# Side-chain substitutions in a minibinder for a Coxiella lipoprotein carrier

The target is the outer-membrane lipoprotein carrier protein of *Coxiella burnetii*.

Target sequence: QSDATTQLSQLLSNFRTYQAKFNQITFDGQDRVIQQSHGRVMIMRPGRFRWETDSPTKQIIITNGKTLWVYDVDLSQATQQPLAQKTNINPASLLSGSVKDLKQKFTITISPTSDAATFQLVPRLGKSLNFNWIRLKFSKKQLTEMTVLNNLDERSIFQFSQIKVNAPLSSTLFEFKPSRGIDVVKQ

Starting minibinder: MRDDYTALQQVSAFIDDILDVVAHSPHGGRISLDEFLDLKRKYGDHVFKRDYRMFSKFLEPKGGYLSRDEVESIRARIQFYYNLFLV

The two are predicted to dock like this:
Amino acid sequence: QSDATTQLSQLLSNFRTYQAKFNQITFDGQDRVIQQSHGRVMIMRPGRFRWETDSPTKQIIITNGKTLWVYDVDLSQATQQPLAQKTNINPASLLSGSVKDLKQKFTITISPTSDAATFQLVPRLGKSLNFNWIRLKFSKKQLTEMTVLNNLDERSIFQFSQIKVNAPLSSTLFEFKPSRGIDVVKQ
Amino acid sequence: MRDDYTALQQVSAFIDDILDVVAHSPHGGRISLDEFLDLKRKYGDHVFKRDYRMFSKFLEPKGGYLSRDEVESIRARIQFYYNLFLV
């Protein structure tokens, strides 16, 4: 079995946990840099992730697979969303979620090189999404880069480094309890 | 604002309207709470509560205003989230 969807599903299934540092750059449609950030990402299947942005503003995005929290640390504000009400496809849930629906949700193509493979995921017609495509680059069978083209023609490139796969992670990393004084917005 | 916009397109249009107010401001290149509330009424539920709150947090205390630079900082924070997590 060598089709792109099967290969991607196998690569995503190779990690139960994934943690890395990231650097991010976003370009507008004229290739000007409009945003840069860095931080860390932690993933634990099924459906759990913690995304910590350290700069330029501190933000922590956490889900346990049921509830999504967005904690804007420097604003003392946390937003709570039920994850089940957001059944739309998004780049972060692609990395942490089930791989069994990939073919139904995306047209997937692969561009292999000698020691890397880049998969392009284009959402199938009939879905209204904030992005046009996602690219996932694997080097030595590890995810090293993600690129997202949103529907404003902005391209965000996430480069992952210091990658650790399948190391134990505490499930408490994927829970959030706002402390007193945090402005809680329920979405 | 258009009914066929995605959530990202809606919030982008809302912020563009804010920046237009800032550009034509009688308040020295700023947007006030009252001007923000007019735009919030225009967009209603097309923009998420989190996104409105990021602006109103700084406008509600004691007659606050937001400058162009402050609006752009909030824009960057909102758009980063939409590129990854909210659809």

Every structure and every change in binding described here is computed, not measured.

## Design 1: Ser12→Ile

Would Ser12→Ile, in the binder's first helix, disrupt binding?

Result: Yes, predicted binding weakens. Both side chains rest against target Leu152, so the local contact does not explain the drop. Elsewhere, the binder's backbone loses hydrogen bonds to target Asn90, Asn130 and Gln187, perhaps because the bulkier isoleucine nudges the fit. The starting sequence remains the working design.

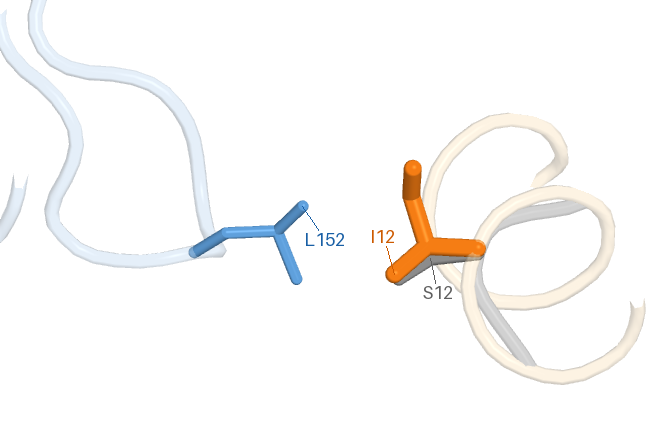
Ser12→Ile, with the old side chain in gray, the new one in orange and target Leu152 in blue. Each close-up shows one of several predicted models, with close polar atoms joined by dashes; the text follows the consensus of the predictions, so the two can differ.

## Design 2: Asn83→Phe

If we make Asn83→Phe in helix 4, do we lose affinity?

Result: No, predicted affinity holds about level. Asparagine hydrogen-bonds to target Asn150 and Ser156, whereas phenylalanine lies against Pro91, Met146, Val148, Ser156 and Phe158. The largely nonpolar contact may repay the lost bonds. The working design keeps Asn83.

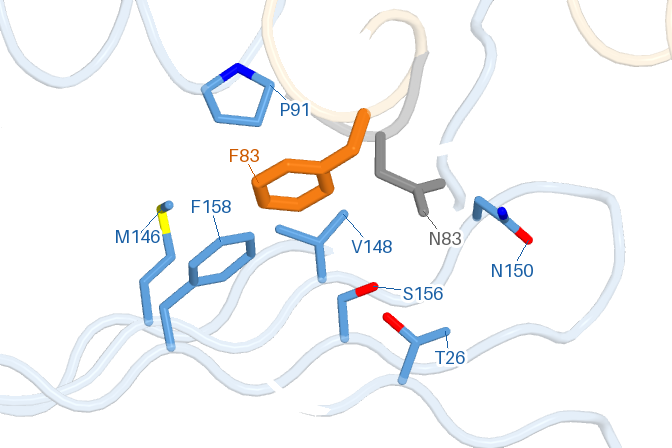
Asn83→Phe among target Met146, Val148, Asn150, Ser156 and Phe158.

## Design 3: Phe80→Arg

Is Phe80→Arg, also in helix 4, a gain, a loss or neutral for binding?

Result: A predicted gain. Phenylalanine touches target Gln24, Gln35 and Phe158. Arginine keeps Gln35, meets Thr53 and hydrogen-bonds to Thr57, while binder Phe85 picks up target Thr63 and Leu68. A flexible chain may suit this partly polar surface better than a rigid ring. Arg80 joins the working design.

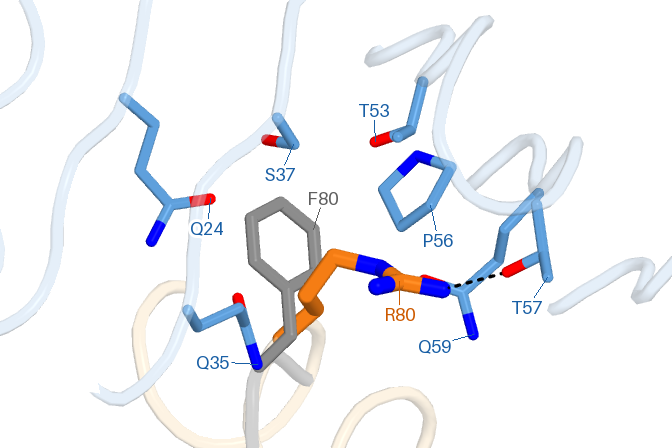
Phe80→Arg with target Gln24, Gln35, Thr53 and Thr57.

## Design 4: Arg80→Met

Claim: Arg80→Met makes a better binder than the working design. Agree or disagree?

Result: Disagree; the two are predicted to be about equal. Methionine gives up the hydrogen bond to target Thr57 and settles against Gln24, Trp51 and Phe158. This suggests that arginine's edge over phenylalanine owes more to shape or flexibility than to charge. Arg80 stays.

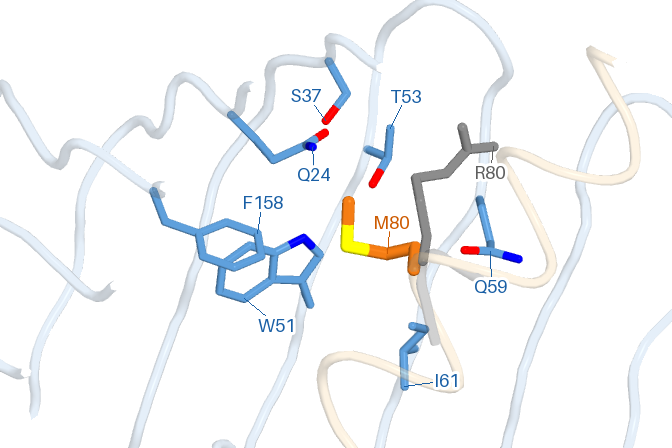
Arg80→Met with target Gln24, Trp51, Thr53 and Phe158.

## Design 5: Arg77→Gln

Does Arg77→Gln, in helix 4, make the binder less effective?

Result: No, it is modelled as about equally effective. Glutamine loses arginine's salt bridges to target Asp72 and Asp74 and its contact with Leu75, but retains the Thr57 contact and a backbone hydrogen bond to Gln59. The salt bridges may add little overall, since pairing charges means stripping away water. Arg77 stays.

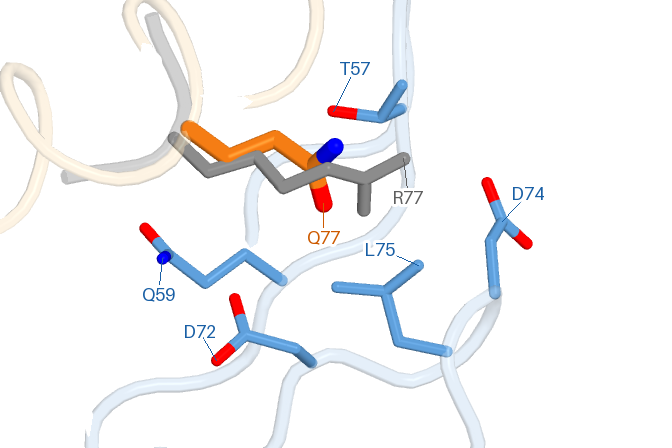
Arg77→Gln near target Thr57, Gln59, Asp72, Asp74 and Leu75.

## Design 6: Leu84→Val

Would Leu84→Val, late in helix 4, disrupt binding?

Result: No, computed binding looks undisturbed. Leucine touches target Trp51 and shares a backbone hydrogen bond with Ala92. Valine lacks that bond but touches both Phe49 and Trp51, so this aromatic patch seems to accept a smaller hydrophobic group. Leu84 stays.

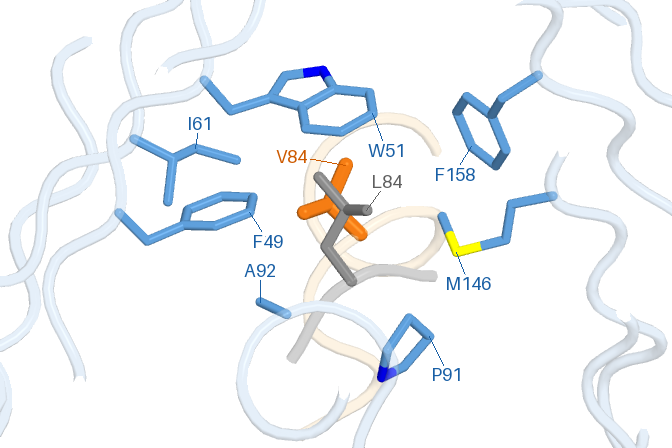
Leu84→Val beside target Phe49, Trp51 and Ala92.

## Design 7: Thr6→Asn

If we make Thr6→Asn, in the loop before helix 1, does affinity fall?

Result: No, affinity is expected to stay much the same. Threonine contacts target Ser128 and Leu129 and hydrogen-bonds to Asn130 and Asn151. Asparagine keeps only the Asn151 bond, which may be enough, particularly as binder Asp4 now meets target Ser128. Thr6 stays.

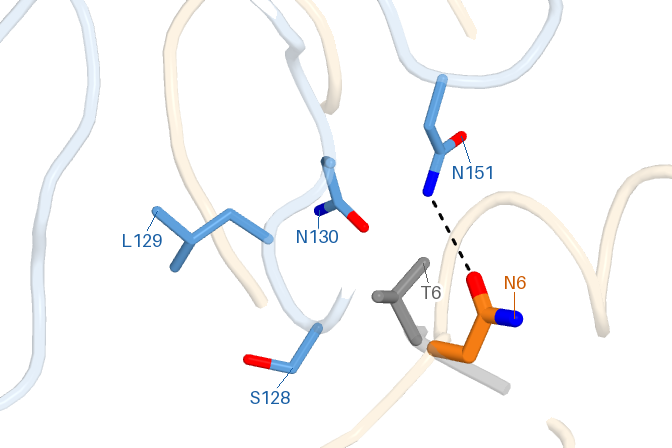
Thr6→Asn with target Ser128, Leu129, Asn130 and Asn151.

## Design 8: Arg53→His

How should Arg53→His, in helix 3, be labelled: gain, loss or neutral?

Result: Neutral, by prediction. Arginine lies against target Gln77 and Val185 and forms a salt bridge with Asp183. Histidine still touches Val185 and hydrogen-bonds to Gln77 and Asp183, apparently an even exchange. Arg53 stays.

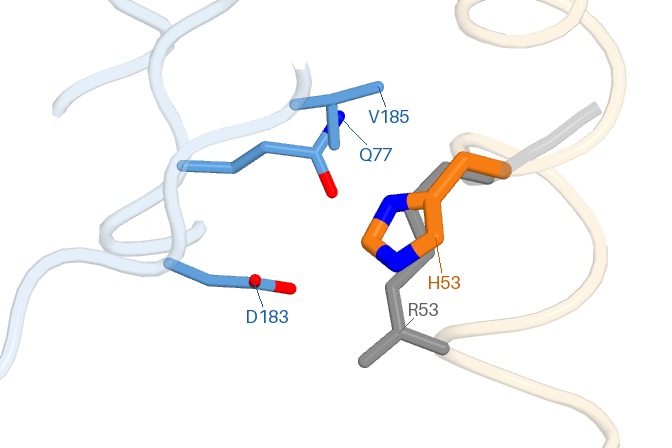
Arg53→His with target Gln77, Asp183 and Val185.

## Design 9: Thr6→Trp and Lys57→His

Claim: Thr6→Trp together with Lys57→His improves on the working design. Agree or disagree?

Result: Disagree; predicted binding is far worse. Tryptophan finds no stable partner, forfeiting threonine's hydrogen bonds to target Asn130 and Asn151. In helix 3, lysine bonds to the backbone of target Leu75 and Ser76 and pairs with Asp183. The shorter histidine instead hydrogen-bonds to Asp183 and touches Val185.

The whole binder shifts, and its Leu8 loses target Asn130 and Asn150. Tryptophan's bulk, histidine's shorter reach or both could be responsible. Neither substitution is kept.

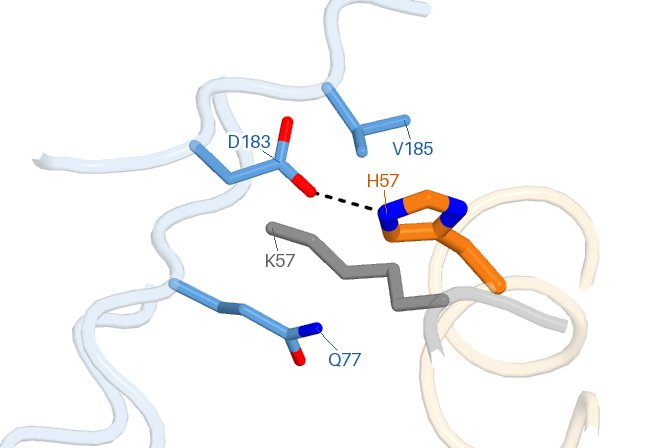
Lys57→His with target Gln77, Asp183 and Val185, the old binder laid onto the new pose.

## Design 10: Tyr81→Ile and Leu86→Gly

Do Tyr81→Ile and Leu86→Gly together make the binder less effective?

Result: No, it is predicted to be more effective. In helix 4, tyrosine touches target Ile61 and Val70, while isoleucine keeps only Val70. In the binder's tail, Leu86 merely grazes target Asn130, whereas glycine makes a backbone hydrogen bond to it.

Less bulk and a more pliable tail may ease the fit, though the contribution of each cannot be separated. Both enter the working design.

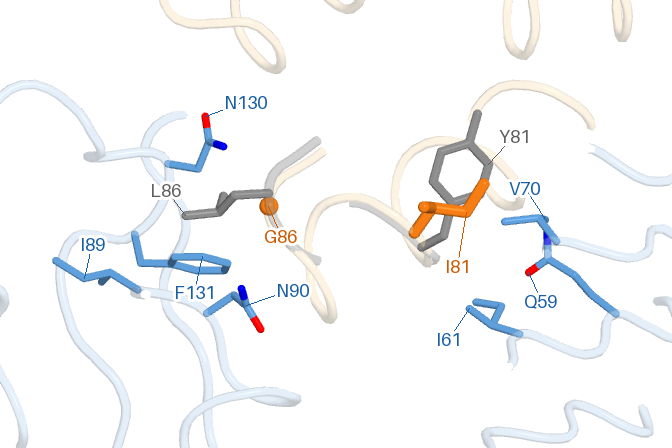
Tyr81→Ile and Leu86→Gly with target Ile61, Val70, Asn90 and Asn130.

## Design 11: Asn83→Phe

Would Asn83→Phe disrupt binding in this updated working design?

Result: No, modelled binding again barely moves. The hydrogen bond to target Asn150 gives way to ring contacts with Thr26, Val148, Asn150, Glu154 and Ser156. As before, broader contact seems only to match a small polar residue's bonding. Asn83 stays.

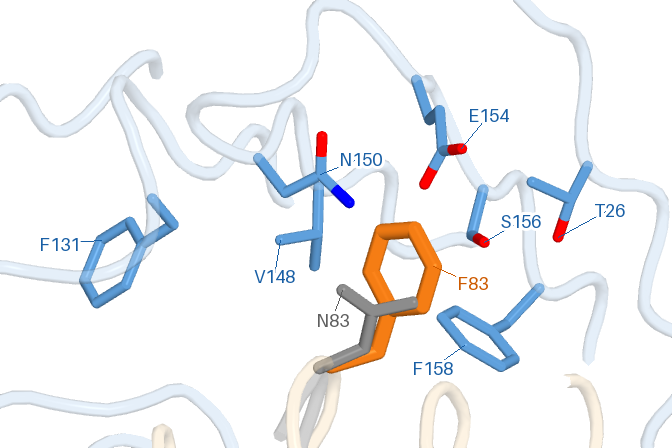
Asn83→Phe among target Thr26, Val148, Asn150, Glu154 and Ser156.

## Design 12: Arg80→Gln

If we make Arg80→Gln, do we lose affinity?

Result: No, predicted affinity is essentially kept. Here arginine touches target Thr53 and hydrogen-bonds to Gln59, while glutamine bonds to Gln24. Like methionine, it fits the idea that this site accepts various flexible chains, charged or not. Arg80 stays.

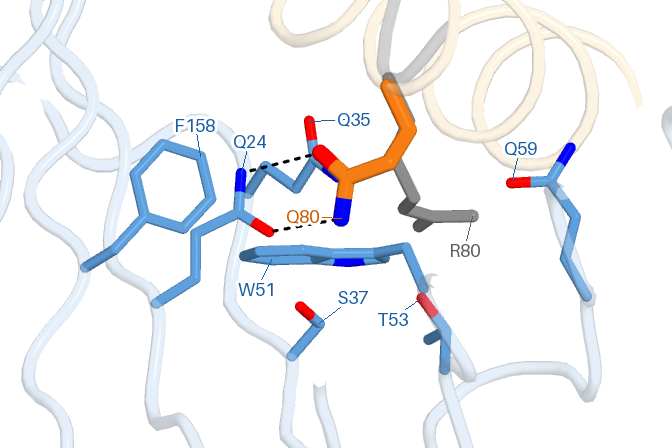
Arg80→Gln with target Gln24, Thr53 and Gln59.

## Design 13: Arg53→Ala

Is Arg53→Ala a gain, a loss or neutral?

Result: A slight predicted gain. Alanine drops the salt bridge to target Asp183 but still touches Val185, and its backbone hydrogen-bonds to Gln77. Binder Arg80 also reaches target Ile61. Binder Lys57 already pairs with target Asp183, which may make arginine dispensable here, as the histidine variant also suggests. Ala53 joins the working design.

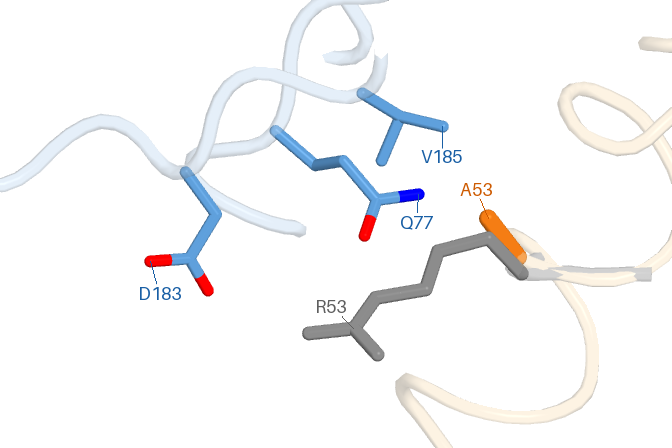
Arg53→Ala with target Gln77, Asp183 and Val185.

## Design 14: Gln79→Arg

Claim: Gln79→Arg, in helix 4, binds better than the working design. Agree or disagree?

Result: Disagree; computed binding is about equal. Glutamine's hydrogen bond to target Glu154 becomes a salt bridge, and arginine also touches Ile34 and bonds to Gln35. Losses elsewhere, including binder Arg77's contact with target Thr57, may offset these additions. Gln79 stays.

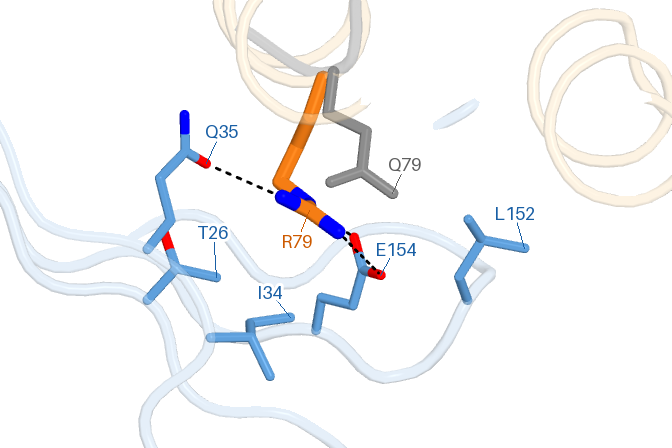
Gln79→Arg with target Ile34, Gln35 and Glu154.

## What this target wants from a binder

The best design overall carries Arg53→Ala, Phe80→Arg, Tyr81→Ile and Leu86→Gly. It is predicted to bind far better than the start, with a confidently modelled interface.

Final sequence: MRDDYTALQQVSAFIDDILDVVAHSPHGGRISLDEFLDLKRKYGDHVFKRDYAMFSKFLEPKGGYLSRDEVESIRARIQRIYNLFGV

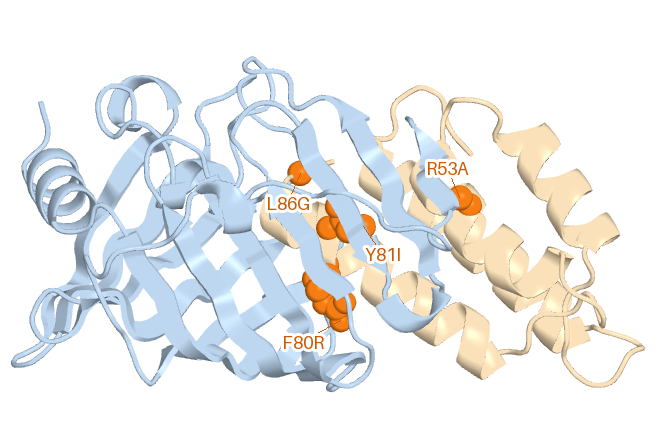
The final complex, with the target pale blue, the binder pale orange and side chains that differ from the start as orange spheres.

Helix 4 carries much of the interface. Its hydrophobic Leu84 and Phe85 cover the patch around target Phe49, Trp51 and Ile61, and valine also serves at 84. The predictions favor a flexible chain over phenylalanine at binder position 80, and Ile81 with Gly86 as a pair. Position 83 accepts asparagine or phenylalanine, while 77 and 79 each take arginine or glutamine.

In helix 3, the predictions slightly favor a small alanine at 53, with Lys57 left to engage target Asp183. Near the binder's N terminus, they favor small polar residues: threonine or asparagine at 6, and serine at 12. They argue against isoleucine at 12, against combining Trp6 with His57, and against assuming that an extra salt bridge or broader contact will strengthen binding.